User: A tryptophan between two prolines stands out near the start of this target, a NUDIX-family ADP-ribose pyrophosphatase, YjhB, from Marininema mesophilum. How does a nanobody engage that region?

Target: MGVSVPWPILVKGVLLVGGKVLLLRNERGELELPGGRLEIGESPEKCLLRKIHGETQLSCVISTPPVDAWVFEGLPGREVFIVTYHCKCFDLSLLRVSDEHQEYSLISLGELDRKDLPEGYRRGILRAAKLETG

Starting nanobody: QVQLVESGGGLVQAGGSLRLSCAASGSIFGFSIMGWYRQAPGKQRELVAAIFSIDITKYADSVKGRFTISRDNAKNTVYLQMNSLKPGDTAVYYCNLIALGSAGTEDYWGQGTQVTVSS

A model of the two together, with the target as the first chain:
Amino acid sequence: MGVSVPWPILVKGVLLVGGKVLLLRNERGELELPGGRLEIGESPEKCLLRKIHGETQLSCVISTPPVDAWVFEGLPGREVFIVTYHCKCFDLSLLRVSDEHQEYSLISLGELDRKDLPEGYRRGILRAAKLETG
Amino acid sequence: QVQLVESGGGLVQAGGSLRLSCAASGSIFGFSIMGWYRQAPGKQRELVAAIFSIDITKYADSVKGRFTISRDNAKNTVYLQMNSLKPGDTAVYYCNLIALGSAGTEDYWGQGTQVTVSS
Repeated sequence: MGVSVPWPILVKGVLLVGGKVLLLRNERGELELPGGRLEIGESPEKCLLRKIHGETQLSCVISTPPVDAWVFEGLPGREVFIVTYHCKCFDLSLLRVSDEHQEYSLISLGELDRKDLPEGYRRGILRAAKLETG
Repeated sequence: QVQLVESGGGLVQAGGSLRLSCAASGSIFGFSIMGWYRQAPGKQRELVAAIFSIDITKYADSVKGRFTISRDNAKNTVYLQMNSLKPGDTAVYYCNLIALGSAGTEDYWGQGTQVTVSS
């Protein structure tokens, strides 16, 4: 007697290049990490790779376990679970942005204190960055 | 396969408290989210509270400040402390586990436990 979880789970990836993180600007002008909705039966890894490729044309691998999770209310009364993974992409020269996003940005880790970046994304980015300092 | 066993439901007067438990057994692969949903007669099943294995929580607005979810990762057990209960909290409460495994995301449910709040 299984009932699908009605509450969406989004998986998001932190891609770091030279002390900068890849962010996408959505139709509302907000910055977000690449990624998207996780479907039942789909692994977080497959979902995130599919979404990143669709959004940016990049092929990446993810690190497990996730580095962060949080609840985001993007619109009033519309809350989602966001699960954040550290990602590695091997060829950023292939970067393209899908029609769903108007642009991409590579933002320095020292410049993440911004009004257009939700705190949960900032926290996840900084946690992922610590994994690369080893 | 994962099995979920709920306990702690029952009849309580308004203003009272109950503590629900849900023990997960079997092989759980990867990162998981556990939570509680409820369904009253004639209503759709709704999220009450959820907890990630890294101790991040979410509550329905109707229960914020009254209910507390917690998790014992060593026992794979999730708890729901329900305080200041109201008749509107009457429902069957279901434990849920979503496993975010590399082989696929899996969705498990318990059989449910009845909570009845009398006025």

Model: Nanobody Leu47 and Lys58 lie against that tryptophan, the target's Trp7, while nanobody Phe52 covers target Ala69, Phe81 and Val83. Every structure and effect here is a prediction, with no binding measurements behind it. Numbering is sequential along each chain. Each mutant alters the template, meaning the best nanobody so far.

User: What happens with isoleucine 33 to valine in CDR1 and phenylalanine 52 to glutamate in CDR2?

Model: The pair is expected to hurt. No reliable complex emerges. Ile33 originally touches target Ile9, and valine is shorter, while glutamate brings charge to the hydrophobic patch under Phe52. Either could be responsible.

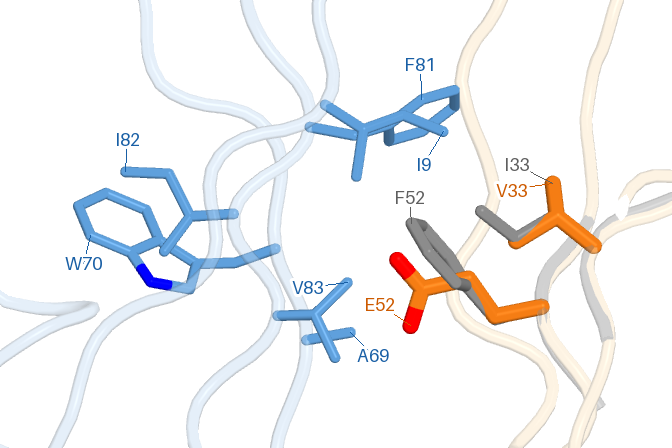
Glu52 and Val33 overlaid on the earlier pose near target Ile9, Ala69 and Phe81, with old side chains gray, new ones orange and target residues blue. The close-ups each come from a single predicted structure, whose polar contacts are dashed; a bond that most other predictions lack is treated as absent in the text.

User: And phenylalanine 31 to tyrosine with isoleucine 33 to leucine, both in CDR1?

Model: This is a far better predicted binder and becomes the template. Tyr31 keeps target Pro66 and adds Pro65, while Leu33 trades target Ile9 for Pro6 and Trp7. Both proline-rich patches suit nonpolar packing, but the whole pose shifts, so neither mutation can take sole credit.

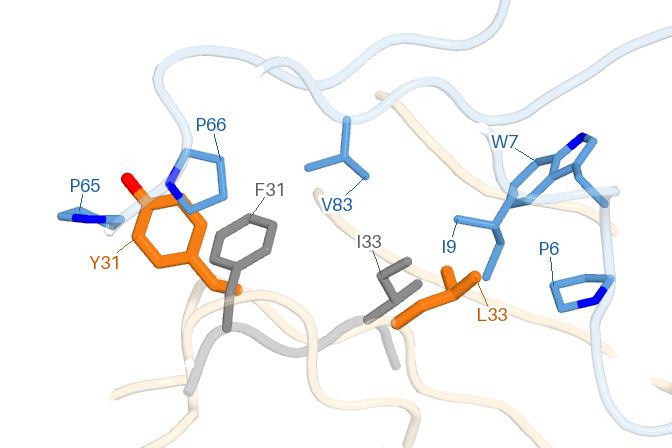
Tyr31 and Leu33 with target Pro6, Trp7, Pro65 and Pro66.

User: Serine 102 to leucine, in CDR3?

Model: Predicted binding hardly changes, so the template stays. Serine grazes target Thr64 and leucine grazes Pro44, apparently too peripheral for extra hydrophobic bulk to matter.

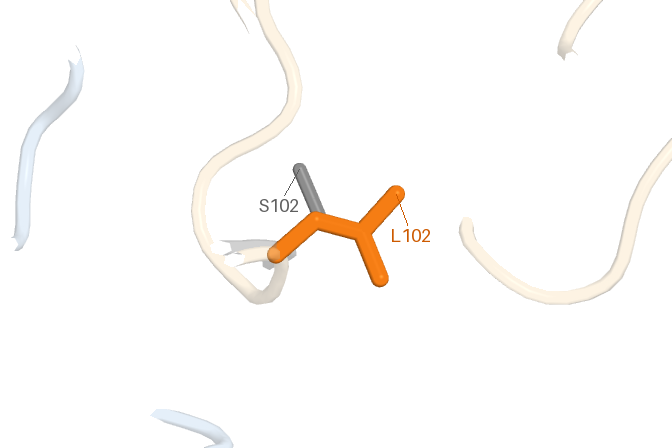
Serine 102 to leucine, with no target residue near enough to draw.

User: Leucine 33 to valine, plus isoleucine 98 to threonine in CDR3?

Model: Together they are expected to hurt badly. The model cannot place the nanobody with confidence. Smaller side chains probably weaken the packing of Leu33 on target Pro6 and Trp7, and of Ile98 on target Val5 and Ile9.

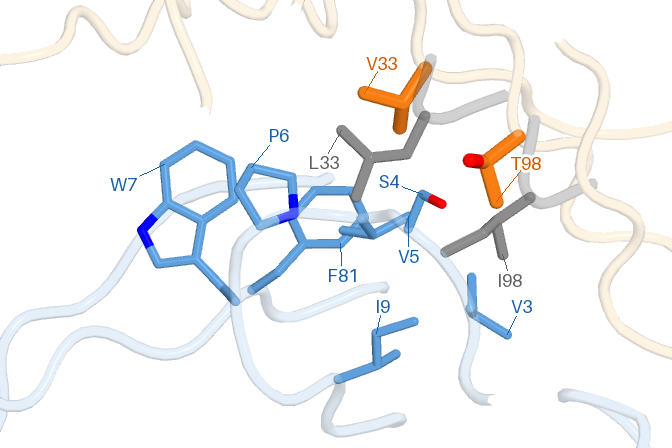
Val33 and Thr98 with target Val5, Pro6, Trp7 and Ile9.

User: What about alanine 50 to tyrosine in CDR2 and aspartate 107 to glutamate in CDR3?

Model: That makes a much poorer predicted binder. Tyr50 still touches target Pro6, and Glu107 gains a hydrogen bond to target Ser4. However, nanobody Leu33 exchanges Pro6 for Phe81, and Ile98 loses Ile9. The bulky tyrosine may crowd its neighbors.

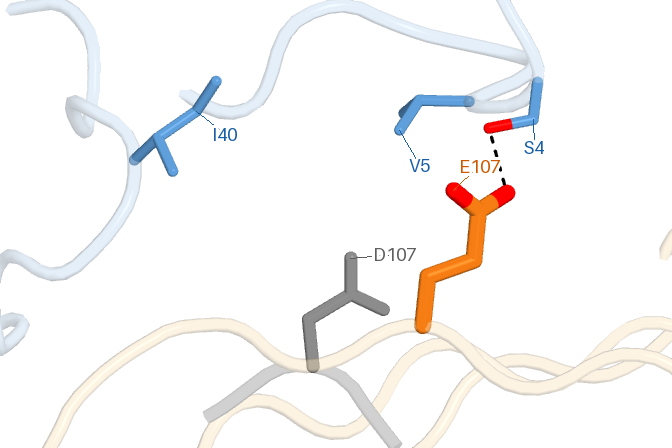
Aspartate 107 to glutamate beside target Ser4, Val5 and Ile40.

User: Phenylalanine 52 to leucine?

Model: This mutation alone is expected to hurt greatly, leaving no dependable pose. Leucine is hydrophobic too, so target Ala69 and Phe81 seem to need the ring's size or flat shape.

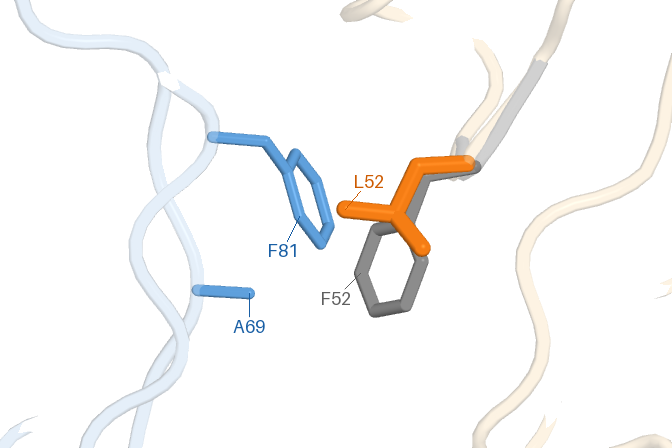
Leu52 overlaid on the earlier pose by target Ala69 and Phe81.

User: Leucine 33 to glutamine, with glycine 101 to phenylalanine in CDR3?

Model: The mutant is a far poorer predicted binder, with uncertain placement. Glutamine puts a polar amide against target Pro6 and Trp7. Phenylalanine may not fit where glycine skims target Thr64 to Pro66.

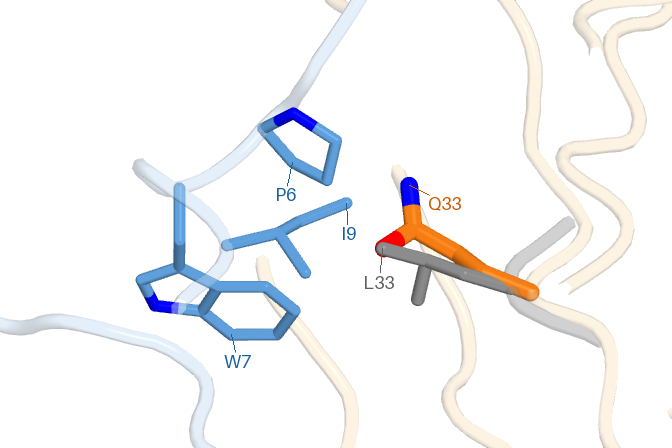
Gln33 overlaid on the earlier pose near target Pro6, Trp7 and Ile9.

User: Tyrosine 31 to methionine, with alanine 103 to serine in CDR3?

Model: The predicted effect is neutral, and neither is kept. Met31 holds target Pro66 but drops Pro65. Possibly compensating, Ser103 forms a backbone hydrogen bond to target Ser43, where alanine has no steady contact, and Leu33 reaches target Phe81.

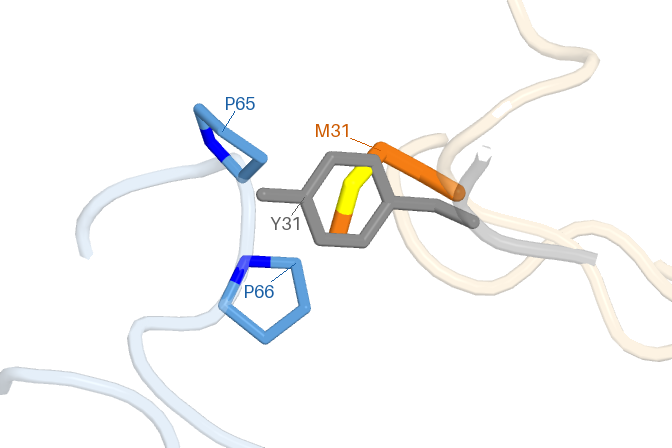
Tyrosine 31 to methionine beside target Pro65 and Pro66.

User: Tyrosine 31 to lysine?

Model: Lysine is expected to hurt severely. No convincing complex forms, plausibly because a charged chain is a poor substitute for a ring against target Pro65 and Pro66.

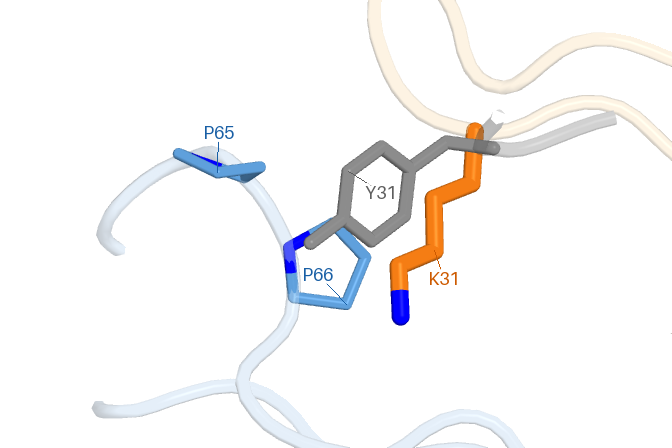
Lys31 overlaid on the earlier pose by target Pro65 and Pro66.

User: Isoleucine 56 to leucine, in CDR2?

Model: The result is a much poorer predicted binder. Isoleucine rests on target Trp7 and Phe81, whereas leucine meets Val71 instead. The two are isomers, so the branching point probably decides the fit against those aromatic rings.

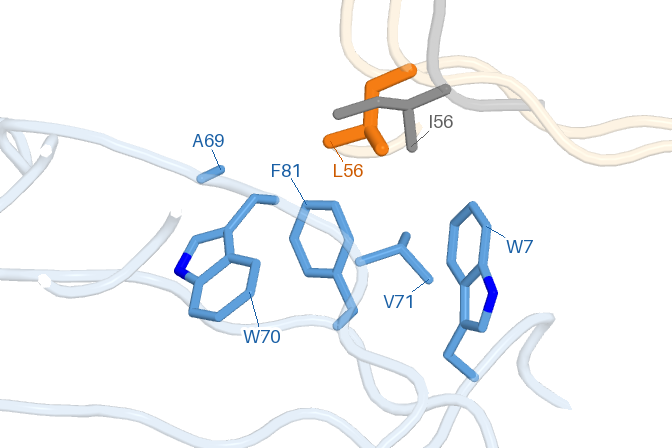
Leu56 with target Trp7, Val71 and Phe81.

User: Tyrosine 31 to tryptophan?

Model: Tryptophan is expected to help, and this mutant becomes the template. It keeps target Pro65 and Pro66 and extends to Val67 and Asp68. The broader ring system likely covers this stretch more fully.

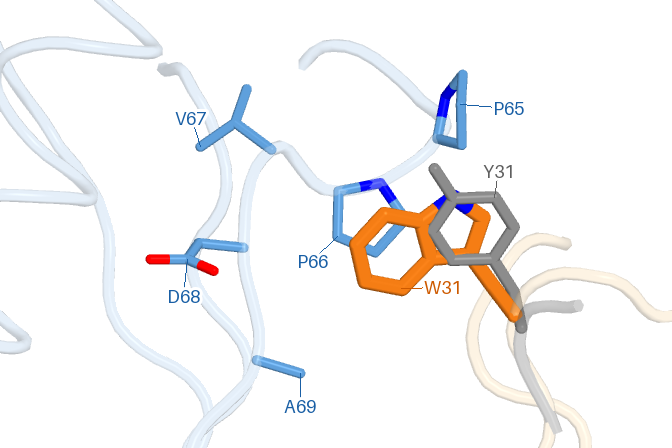
Trp31 along target Pro65 to Ala69.

User: Tryptophan 31 to aspartate, with leucine 100 to isoleucine in CDR3?

Model: Predicted binding is far poorer, and no trustworthy pose remains. Aspartate removes the broad ring and could repel target Asp68. Changing Leu100 might also disturb its packing on target Phe81 or its backbone hydrogen bond to Tyr85.

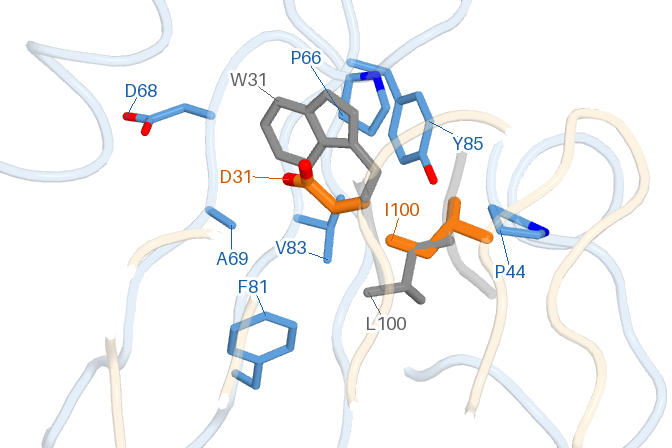
Asp31 and Ile100 overlaid on the earlier pose near target Pro66, Asp68, Phe81 and Tyr85.

User: Leucine 100 to isoleucine, serine 102 to aspartate and threonine 105 to glycine, all in CDR3?

Model: These are expected to make little difference, so the template stands. Ile100 preserves leucine's contacts, which points to Asp31 as the previous mutant's problem. Asp102 stays peripheral, and Gly105 swaps packing on target Pro44 for a main-chain hydrogen bond with Gly41.

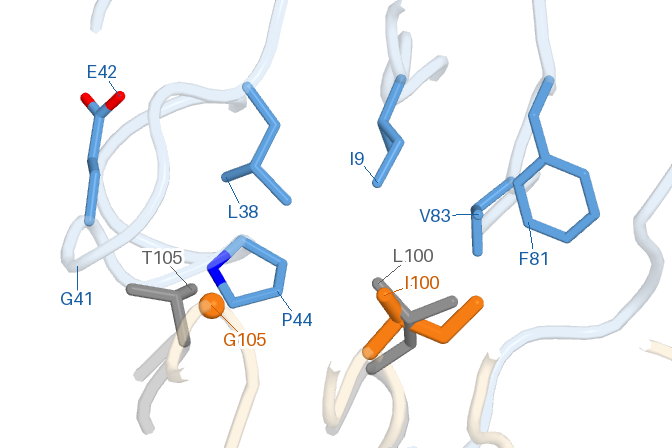
Ile100 and Gly105 with target Gly41, Pro44 and Phe81.

User: Tryptophan 31 to phenylalanine, leucine 33 to isoleucine and, in CDR2, lysine 58 to phenylalanine?

Model: This is an equally good predicted binder, and the template is unchanged. The pose moves: Phe31 covers target Pro66, Ala69 and Val83, while Ile33 leaves Pro6 and Trp7 for Phe81. Phe58 gives up lysine's hold on target Pro6 and Trp7 for Val71, Glu73 and Glu79. The new packing seems to offset the losses.

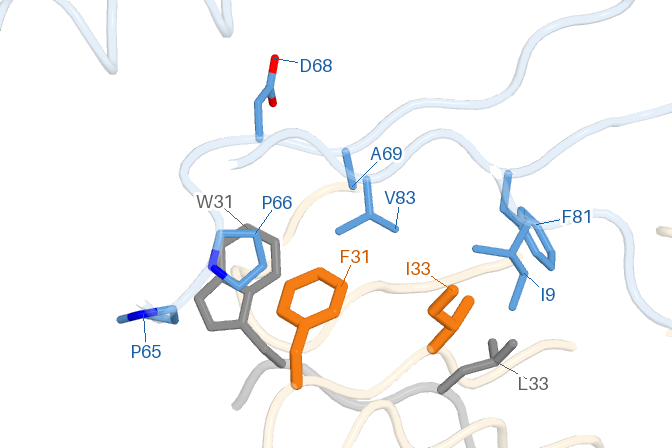
Phe31 and Ile33 with target Pro66, Ala69, Phe81 and Val83.

User: Leucine 33 to tyrosine, serine 102 to valine and aspartate 107 to tryptophan?

Model: The combination is expected to hurt substantially, and its binding mode is unresolved. Ser102 and Asp107 have little or no target contact, so one suspect is tyrosine crowding target Pro6 and Trp7.

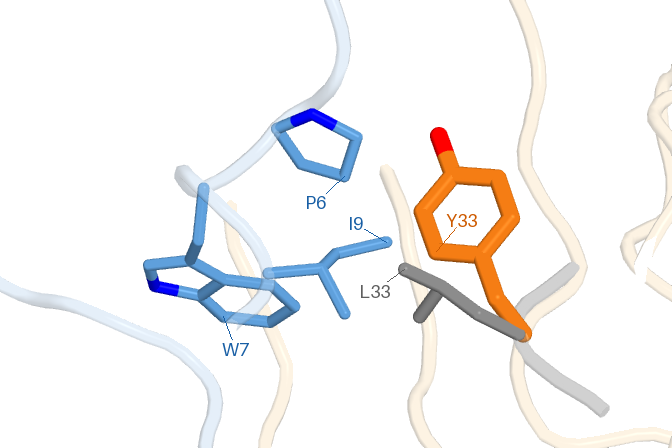
Tyr33 overlaid on the earlier pose near target Pro6, Trp7 and Ile9.

User: Aspartate 107 to alanine?

Model: It gives a poorer predicted binder. Aspartate has no steady contact and alanine only brushes target Ile40, yet the pose shifts and Leu33 loses target Pro6 and Trp7. The effect is presumably indirect.

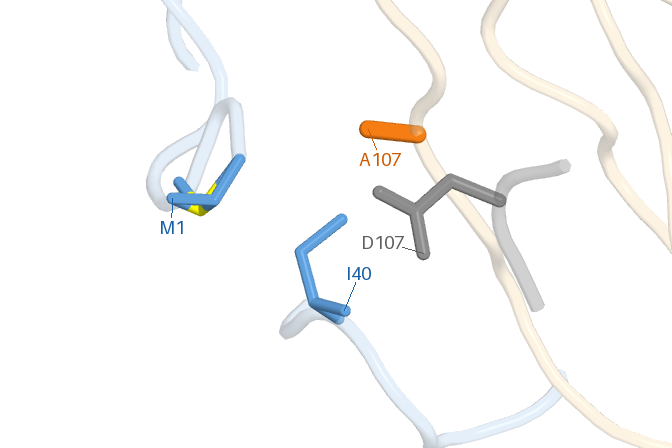
Aspartate 107 to alanine near target Met1 and Ile40.

User: Isoleucine 54 to lysine in CDR2, glycine 101 to serine and aspartate 107 to alanine?

Model: Together they are expected to help, and all are carried forward. Position 54 makes no steady contact either way, position 101 moves from skimming target Pro66 and its neighbors to skimming Ser43 to Glu45, and Ala107 brushes Ile40. Elsewhere, Trp31 trades target Pro65 and Val67 for Ala69 and Val83, and Leu33 gains Ile9. The mutated residues' own contacts do not explain the gain, especially as Ala107 alone is unfavorable.

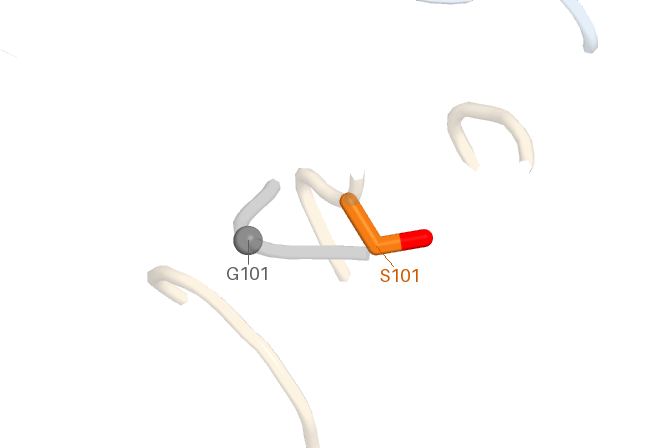
Glycine 101 to serine, with the old nanobody overlaid on the new pose and no target residue near enough to draw.

User: Which design is best overall?

Model: That last mutant, a far better predicted binder than the start, with a confidently modelled interface. It carries Trp31, Leu33, Lys54, Ser101 and Ala107.

Final nanobody: QVQLVESGGGLVQAGGSLRLSCAASGSIFGWSLMGWYRQAPGKQRELVAAIFSKDITKYADSVKGRFTISRDNAKNTVYLQMNSLKPGDTAVYYCNLIALSSAGTEAYWGQGTQVTVSS

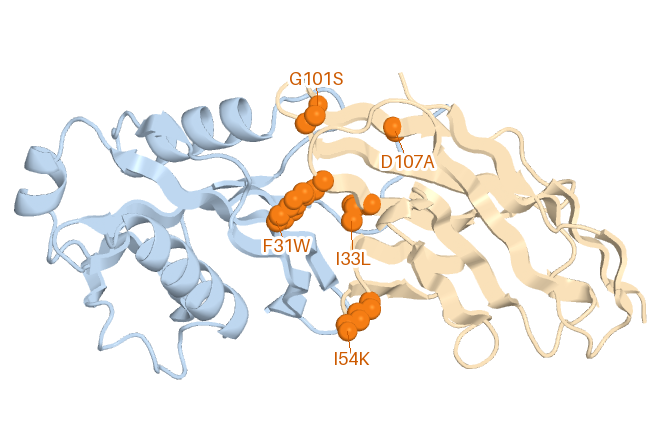
The final complex, with the target pale blue, the nanobody pale orange and side chains differing from the start as orange spheres.

User: What does this target want from a binder?

Model: The predictions favor closely fitted nonpolar packing. Nanobody position 31 does best with a large aromatic, tryptophan over tyrosine, against target Pro66 and its surroundings. Leu33 suits target Trp7, Ile9 and Phe81, though isoleucine works in another pose. Phe52 should stay on target Ala69 and Phe81, and Ile56 on Trp7 and Phe81.

Around this core, nanobody Lys58 hydrogen-bonds to the backbone of target Pro6, Ile98 rests on target Val5, and Ser102 and Thr105 hydrogen-bond along the target's Gly41 to Glu45 stretch. Positions 100, 102 and 105 tolerate some change.

The predictions argue against charge at 31 and against leucine at 52 or 56. Valine, glutamine or tyrosine at 33, and tyrosine at 50, also look risky, although each appears only alongside other mutations.